# A minibinder against a NUDIX domain-containing protein

The target is a NUDIX domain-containing protein with the sequence: MISVHLFRYKNNDLEFLMIKRATLSYNWQCVTGALKKGESPLECARREIFEETGYNPALITPISFPQEHYAEKEGQGDVWPPQELQKRIKDLKVYHFIARIDQRKDPILNPAEHTDWKWCSFETAYEIIQWDVEKKTIRYVYNHLIKNPLKE

The starting minibinder has the sequence: MEIDEEENEEKIQMAYYKLYQAMSHAKKIPPSERLKFLIDTREELMNEKDVEFSDEDLELFKEIKKKMRKYVKKNQ

A model of the two together, with the target as the first chain:
Amino acid sequence: MISVHLFRYKNNDLEFLMIKRATLSYNWQCVTGALKKGESPLECARREIFEETGYNPALITPISFPQEHYAEKEGQGDVWPPQELQKRIKDLKVYHFIARIDQRKDPILNPAEHTDWKWCSFETAYEIIQWDVEKKTIRYVYNHLIKNPLKE
Amino acid sequence: MEIDEEENEEKIQMAYYKLYQAMSHAKKIPPSERLKFLIDTREELMNEKDVEFSDEDLELFKEIKKKMRKYVKKNQ
């Protein structure tokens, strides 16, 4: 699968686009999607950005993120979530990207998939994301961007 | 309509990933709402459009439902 954090600078303030799932209404996320047959991860990311937001960024940059963040050990004794479930996702590859949005228009969502959007500060995005792994991911992206700002 | 086998397998894995994340979040849901949250999430993921689950997958979702009930009872 791919994961893309869309960001912009507004008055020198870094903002992230968060989109809200239609079916899990309490789940704010970045752009995600499954690869199609014969599609590279970059081709998938470009397609999913356009399909989910209507944006067409010129540059989509891969970013490294350790996969072990998705398979963290929980507690001792009985395993939660169940080991059978963890085994089914162990081979899932997540290709991470960032893309700067220079377009001044609002995103255009597919309401069957997403019902709301918000350009957020890091602090706000971190608070509204529910999944701990995704909180860790956006924090990693934020720290990367403050060290390596993309002005173009 | 015919679904590409590789694309369908990735969509199945993404459904399991979302389920994993929701189950990991359950401890942050108020106790009185946990079971509903878990069951509703499972139902939405099992019924996701354009995904074909095998009988083995459906059996796993059934076993996960049992474990959700046990988890909520144990962690009240």
């Amino acid at each position: 699968m791919i994961s893309v954090h869309l960001f912009r600078y507004k008055n020198n303030d870094l903002e992230f686009l968060m989109i809200k799932r239609a079916t899990l209404s309490y789940n704010w996320q970045c752009v995600t999607g499954a690869l199609k047959k014969g599609e590279s991860p970059l081709e998938c990311a470009r397609r999913e950005i356009f399909e989910e937001t209507g944006y067409n960024p010129a540059l989509i940059t891969p970013i490294s993120f350790p996969q072990e963040h998705y398979a963290e050990k929980e507690g001792q004794g009985d395993v939660w979530p169940p080991q059978e479930l963890q085994k089914r996702i162990k081979d899932l590859k997540v290709y991470h990207f960032i893309a700067r949005i220079d377009q001044r228009k609002d995103p255009i969502l597919n309401p069957a998939e997403h019902t709301d959007w918000k350009w957020c500060s890091f602090e706000t995005a971190y608070e509204i994301i529910q999944w701990d792994v995704e909180k860790k991911t956006i924090r990693y992206v934020y720290n990367h961007l403050i060290k390596n700002p993309l002005k173009e | 309509m015919e679904i590409d086998e590789e694309e369908n397998e990735e969509k199945i894995q993404m459904a399991y990933y979302k389920l994993y994340q929701a189950m990991s979040h359950a401890k942050k849901i108020p106790p009185s709402e946990r079971l509903k949250f878990l069951i509703d999430t499972r139902e939405e993921l099992m019924n996701e459009k354009d995904v074909e689950f095998s009988d083995e997958d459906l059996e796993l979702f059934k076993e996960i439902k049992k474990k959700m009930r046990k988890y909520v009872k144990k962690n009240q």

All structures and binding changes described here are computational predictions, not experimental observations.

## Target Trp80 and the segment from Gly33 to Lys37

The first design carries L38V, in the binder's second helix, where Leu38 rests against target Trp80. Predicted binding is much weaker than for the starting sequence, which remains the incumbent, the best design so far. Valine finds no lasting partner, and binder Glu10 loses a hydrogen bond to the backbone of target Leu35. Although still hydrophobic, valine is probably too short to reach the tryptophan.

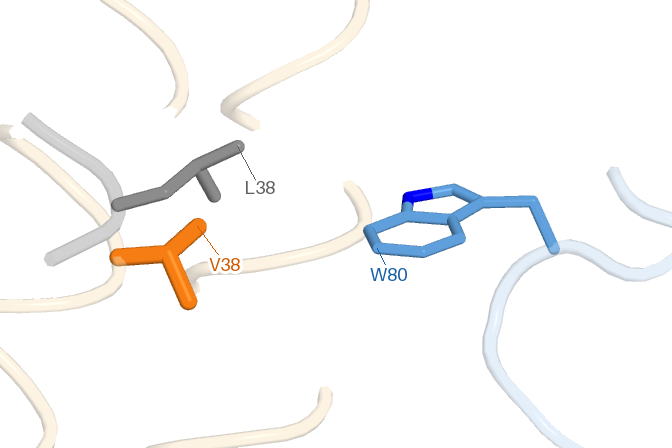
L38V beside target Trp80, with the old side chain in gray, the new one in orange and the target residue in blue. Here and below, any dashes link polar atoms that lie close in one sampled model; only those that persist from model to model count as bonds in the text.

D4N+M14Q alters binder Asp4, a loop residue touching target Lys37, and Met14, which extends from the first helix to target Met1, Gly33 and Ala34. The modelled interaction gets weaker. Asn4 keeps its partner, whereas Gln14 retains only Met1. A polar amide may cover this small patch less well than methionine, though the charge removed at position 4 could also matter.

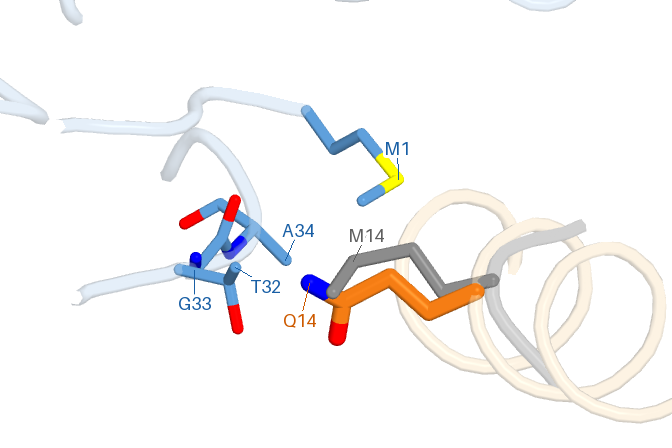
M14Q with target Met1, Thr32, Gly33 and Ala34.

E6R+Q21R places two arginines in the first helix. Binder Glu6 has no regular partner, while Gln21 lies against target Trp131 and Val133. Predicted binding is essentially unchanged, and the incumbent stays. Arg6 reaches target Leu35, Lys36 and Lys37, and Arg21 exchanges Trp131 for a salt bridge to target Glu134. Gains and losses may cancel, or both may be small.

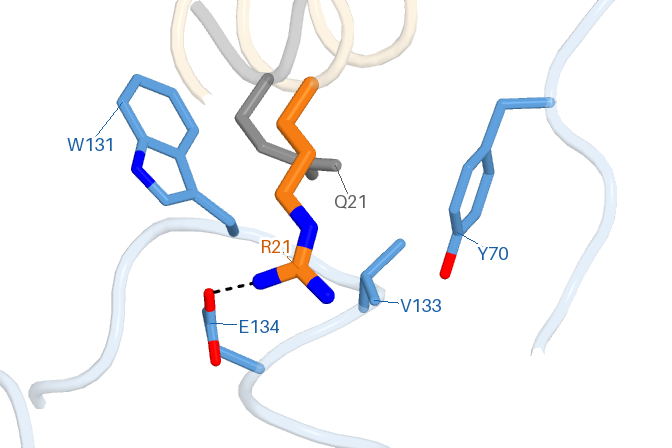
Q21R with target Tyr70, Trp131, Val133 and Glu134.

In E6A+E10Y, the unengaged Glu6 changes along with binder Glu10, which touches target Met1 and Ala34 and hydrogen-bonds to the backbone of Met1 and Leu35. The pair is predicted to destabilize the complex greatly. Ala6 remains unengaged. Tyr10 lies on target Met1, Gly33 and Ala34 without either hydrogen bond, and binder Met14 loses Gly33 and Ala34. The ring appears both to give up a polar anchor and to displace a neighbour.

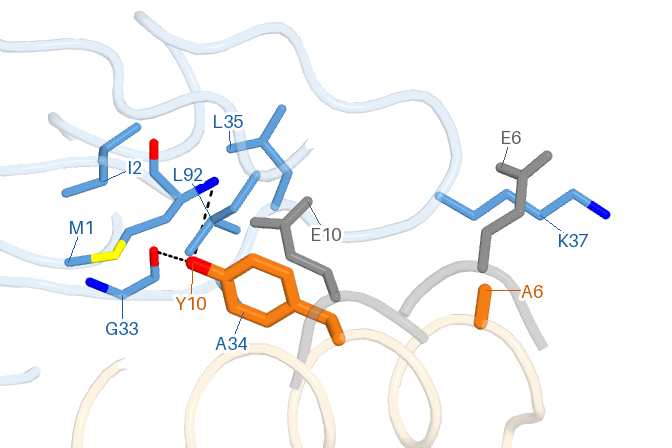
E6A+E10Y near target Met1, Gly33, Ala34, Leu35 and Lys37.

## The target loops bearing Thr23, Asp78 and Trp131

K11A+E44Q removes two binder charges: Lys11 grazes target Ala34, and Glu44, in the second helix, meets target Thr23. Predicted binding is weaker. Gln44 still meets Thr23, Ala11 has no lasting contact, and the bond from binder Glu10 to target Leu35 disappears. Either charge might help position the binder, but the contacts do not show which.

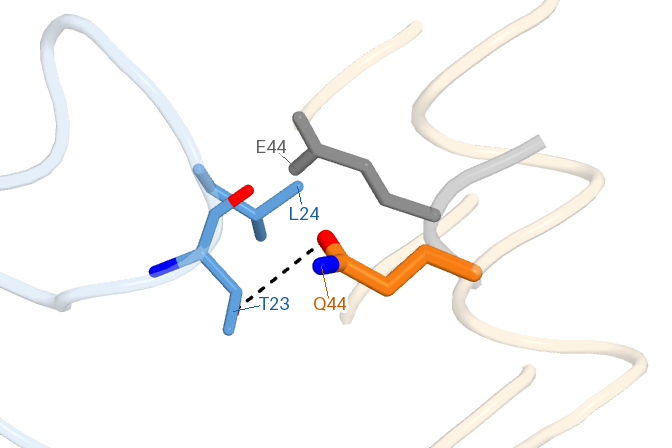
E44Q beside target Thr23 and Leu24.

K11M+K74R pairs another replacement of Lys11 with one in the third helix, where binder Lys74 forms a salt bridge to target Asp78. The modelled interaction weakens. Met11 still grazes target Ala34 and Arg74 preserves the bridge, so the contacts offer no explanation. Both designs lacking Lys11 fall behind, which hints at a role for its charge without isolating it.

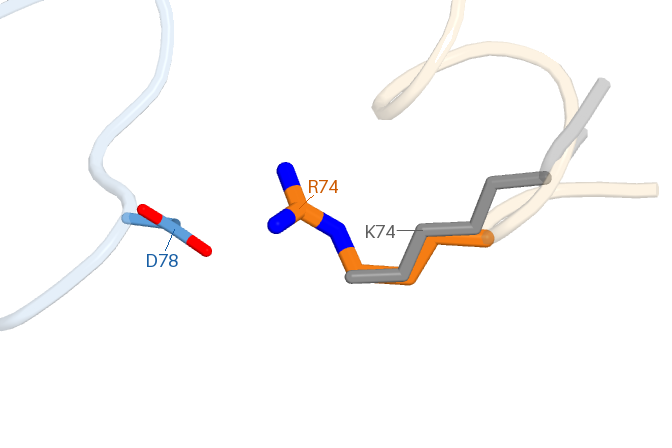
K74R opposite target Asp78.

Y20K+A22P changes two residues of the first helix. Binder Tyr20 sits among target Pro81, Leu85, Gln86 and Ile89, and Ala22 touches target Trp131. Predicted binding is far weaker. The binder cannot be placed reliably, so no new contacts can be assigned. Both replacements are plausible causes: lysine brings a charge to a largely nonpolar site, and proline interrupts the hydrogen bonding of a helix.

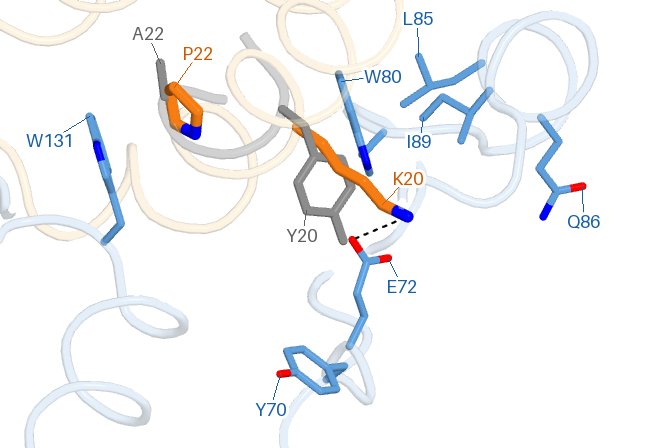
Y20K+A22P with target residues including Leu85, Gln86, Ile89 and Trp131.

A22Y+K27D enlarges the alanine beside target Trp131 and reverses the charge of binder Lys27, which has no regular partner. The combination is predicted to destabilize the complex. Tyr22 reaches target Leu24 as well as Trp131, Asp27 stays free, and binder Glu10 loses its bond to target Leu35. The ring may nudge the helix out of position, or the new negative charge may be unfavorable.

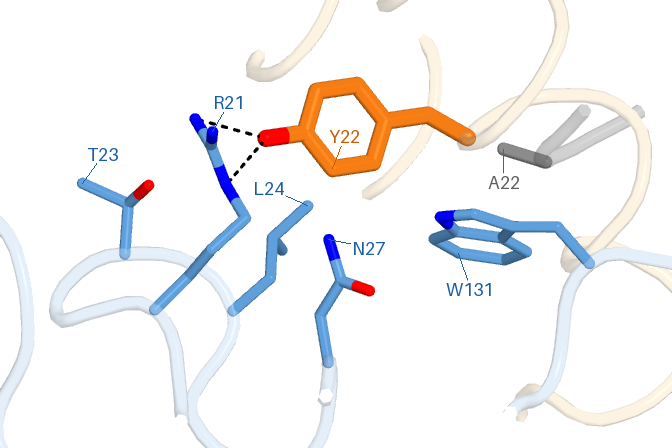
A22Y among target Arg21, Thr23, Leu24, Asn27 and Trp131.

## Around the target helix from Glu84 to Ile89

D57S+Y71I acts on the third helix, where binder Asp57 forms a salt bridge with target Arg88 and Tyr71 leans on target Trp80. The modelled interaction gets much weaker. Ser57 loses contact, although binder Glu56 takes up a bridge to Arg88, and Ile71 still touches Trp80. The substitute bridge may be poorer, or isoleucine may match the flat indole less well than an aromatic ring does.

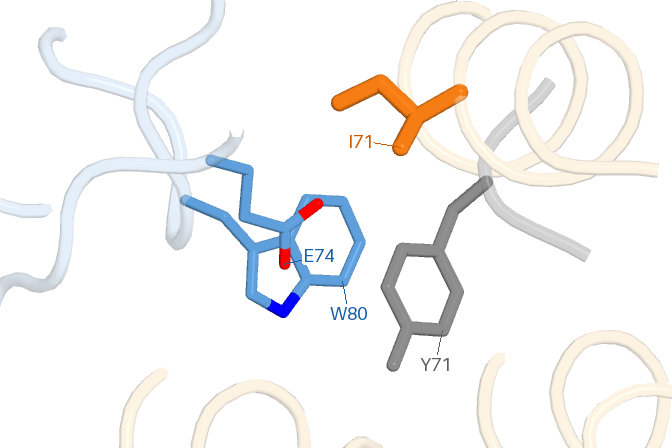
Y71I with target Glu74 and Trp80.

Q13W+L60K replaces binder Gln13, which contacts target Leu92, and Leu60, which brushes target Glu84 and Arg88. Predicted binding is much weaker. Trp13 lies against target Leu85 and Arg88 instead, Lys60 has no lasting partner, and the binder shifts, with its Glu10 losing the bond to target Met1. The bulky indole may force this movement, though the loss of leucine could contribute.

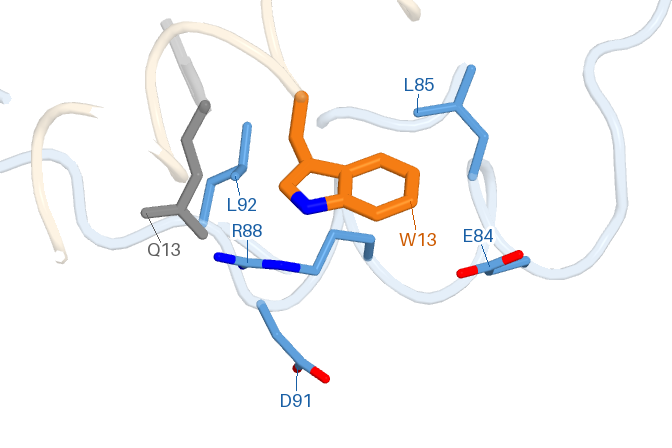
Q13W near target Leu85, Arg88 and Leu92.

In Y17R+M68Y, the outgoing binder residues are Tyr17, lying on target Ile89 and Leu92, and Met68, lying on target Trp80. The result is a weaker modelled interaction. Both new residues keep those partners, and Arg17 adds target Tyr70 and a hydrogen bond to the backbone of target Lys90. However, binder Glu10 and Met14 both leave target Ala34, suggesting that gains on one side of the first helix come at a cost on the other.

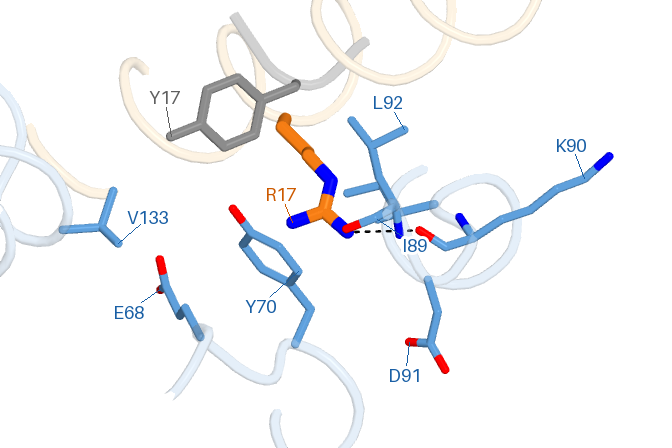
Y17R with target Tyr70, Ile89, Lys90 and Leu92.

Q13R changes only the binder glutamine that touches target Leu92. Predicted binding is stronger, and this design becomes the incumbent. Arg13 keeps the Leu92 contact, while salt bridges appear from binder Glu7 to target Lys36 and from binder Lys18 to target Glu134. Unlike tryptophan, the flexible arginine stays with Leu92. The benefit may therefore be indirect, arising from a better seating of the whole helix.

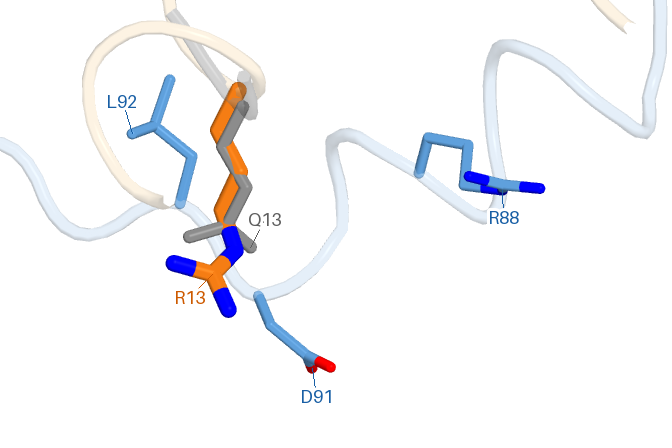
Q13R beside target Arg88, Asp91 and Leu92.

With Arg13 carried forward, H25F+L60V alters binder His25, which meets target Gln130 and Trp131, and Leu60, now settled against target Glu84 and Arg88. A large destabilization of the complex is predicted. Phe25 keeps both partners, but Val60 only skims Glu84, and the bridge from binder Glu7 to target Lys36 is lost. Valine's shorter reach is a possible cause, as is the removal of histidine's polar nitrogens.

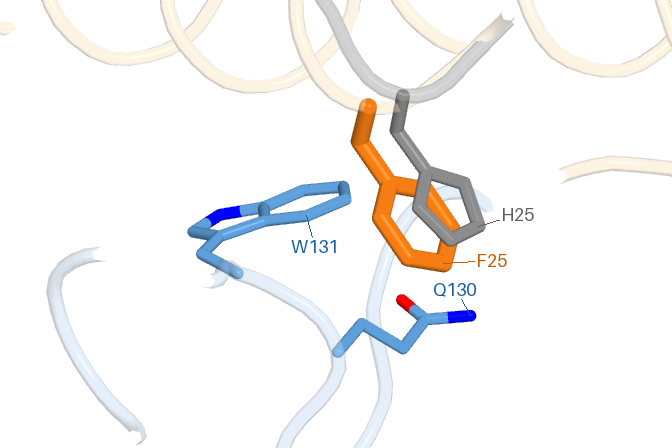
H25F against target Gln130 and Trp131.

Y20D replaces the binder tyrosine that, in the incumbent, touches target Tyr70, Pro81, Leu85, Gln86 and Ile89. The modelled interaction gets far weaker. Asp20 hydrogen-bonds to target Trp80 but retains only Ile89 from that group, and binder Met14 and Tyr17 also lose contacts. Here the cost belongs to one replacement: a short carboxylate presumably cannot fill the site and is expensive to remove from water.

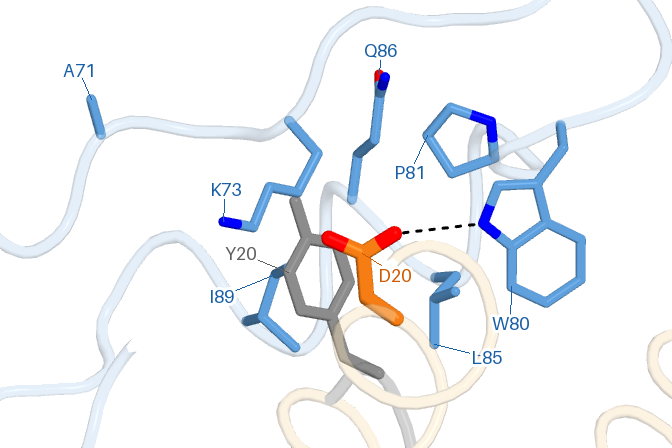
Y20D among target Trp80, Pro81, Leu85, Gln86 and Ile89.

Y16F+Y71W exchanges two binder tyrosines for other aromatics. Tyr16 lies against target Leu85 and Arg88, hydrogen-bonding to the latter, and Tyr71 contacts target Trp80. The pair is predicted to stabilize the complex, and both join the incumbent. Phe16 keeps its neighbours without the hydrogen bond, and Trp71 stays on Trp80. Binder Glu9 gains a salt bridge to Arg88, although binder Arg13 now lies near that like charge and the bridges from binder Glu56 and Lys74 lapse. A broader ring at 71 or a less polar one at 16 could account for the gain.

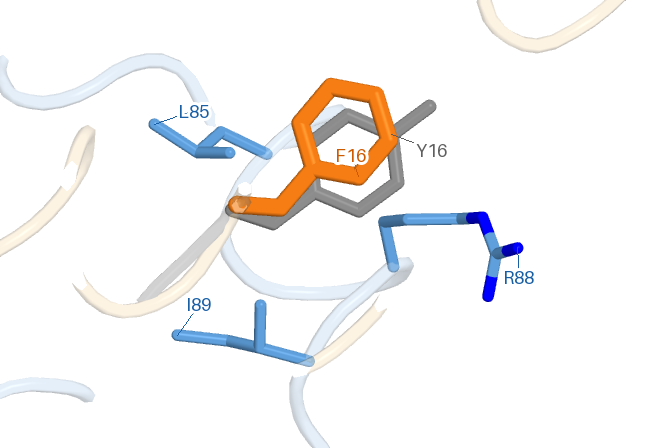
Y16F with target Leu85, Arg88 and Ile89.

## Target Met1 and the loop from Leu35 to Lys37

E10R reverses the charge of binder Glu10, which touches target Met1, Ala34 and Leu35 and hydrogen-bonds to the backbone of Met1 and Leu35. Predicted binding becomes much weaker. Arg10 holds only Leu35, still with a hydrogen bond, while binder Asp4, Glu6 and Glu7 lose interactions with target Lys36 or Lys37. As with tyrosine, the likely problem is the loss of a carboxylate that links two stretches of target backbone, and the nearby lysines may also repel arginine.

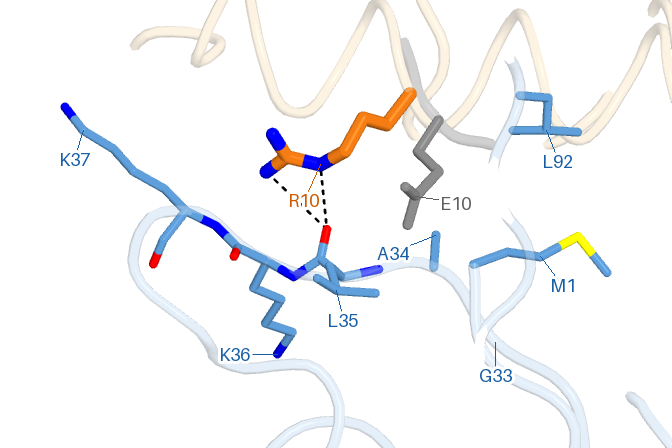
E10R near target Met1, Ala34, Leu35, Lys36 and Lys37.

E6F+K62E changes binder Glu6, which now touches target Lys37, and Lys62, a third-helix residue with no regular partner. The modelled interaction gets stronger, and both replacements are kept. Phe6 spreads across target Leu35, Lys36 and Lys37, while Glu62 remains free. Binder Glu7 loses its bridge to Lys36, but binder Lys74 regains target Asp78. The ring plausibly helps by covering nonpolar parts of the loop. Arginine reaches the same residues with no net gain in E6R+Q21R, so side-chain character may matter, though neither design isolates position 6.

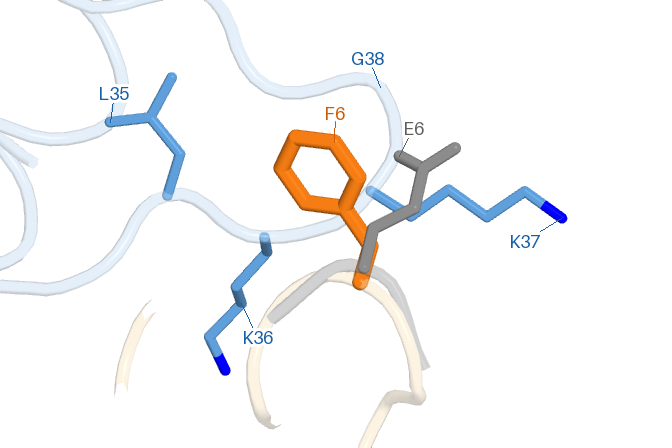
E6F along target Leu35, Lys36, Lys37 and Gly38.

## The interface as a whole

The best design overall carries E6F+Q13R+Y16F+K62E+Y71W. Its predicted binding is much stronger than that of the starting minibinder, and its interface is modelled with confidence.

Its sequence is: MEIDEFENEEKIRMAFYKLYQAMSHAKKIPPSERLKFLIDTREELMNEKDVEFSDEDLELFEEIKKKMRKWVKKNQ

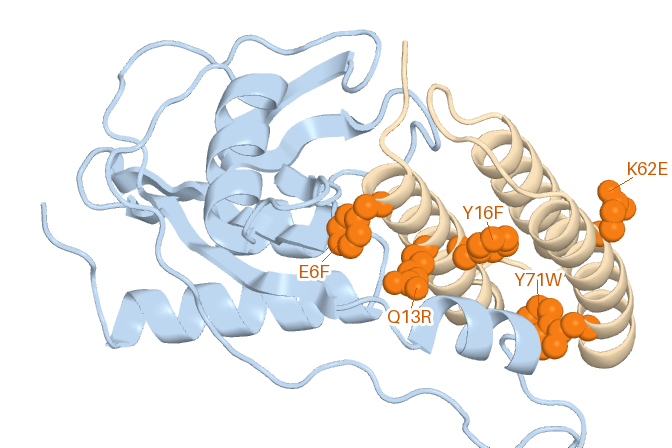
The final complex, with the target in pale blue, the binder in pale orange and the side chains that differ from the start as orange spheres.

The predictions favor a binder whose first helix carries most of the interface, supported by the other two. Single replacements give the clearest guidance. They favor glutamate at binder position 10 for the backbone of target Met1 and Leu35, tyrosine at 20 for the site around target Leu85 and Ile89, leucine at 38 to reach target Trp80, and arginine at 13 beside target Leu92.

Paired replacements suggest, less firmly, phenylalanine at 6 along the target's Leu35 loop, phenylalanine at 16 on target Leu85, and tryptophan at 71 on target Trp80. They also support keeping binder Met14, Tyr17 and Leu60 for nonpolar contact, a small Ala22 and a polar His25 beside target Trp131, and Asp57 opposite target Arg88.

The predictions disfavor shortening the contacting leucines, putting a charge at position 20 and giving up the carboxylate at 10. Proline within the first helix and a bulky ring at 13 are also suspect. A new contact is not enough on its own: several designs gain one while loosening existing anchors, and their predicted binding is weaker.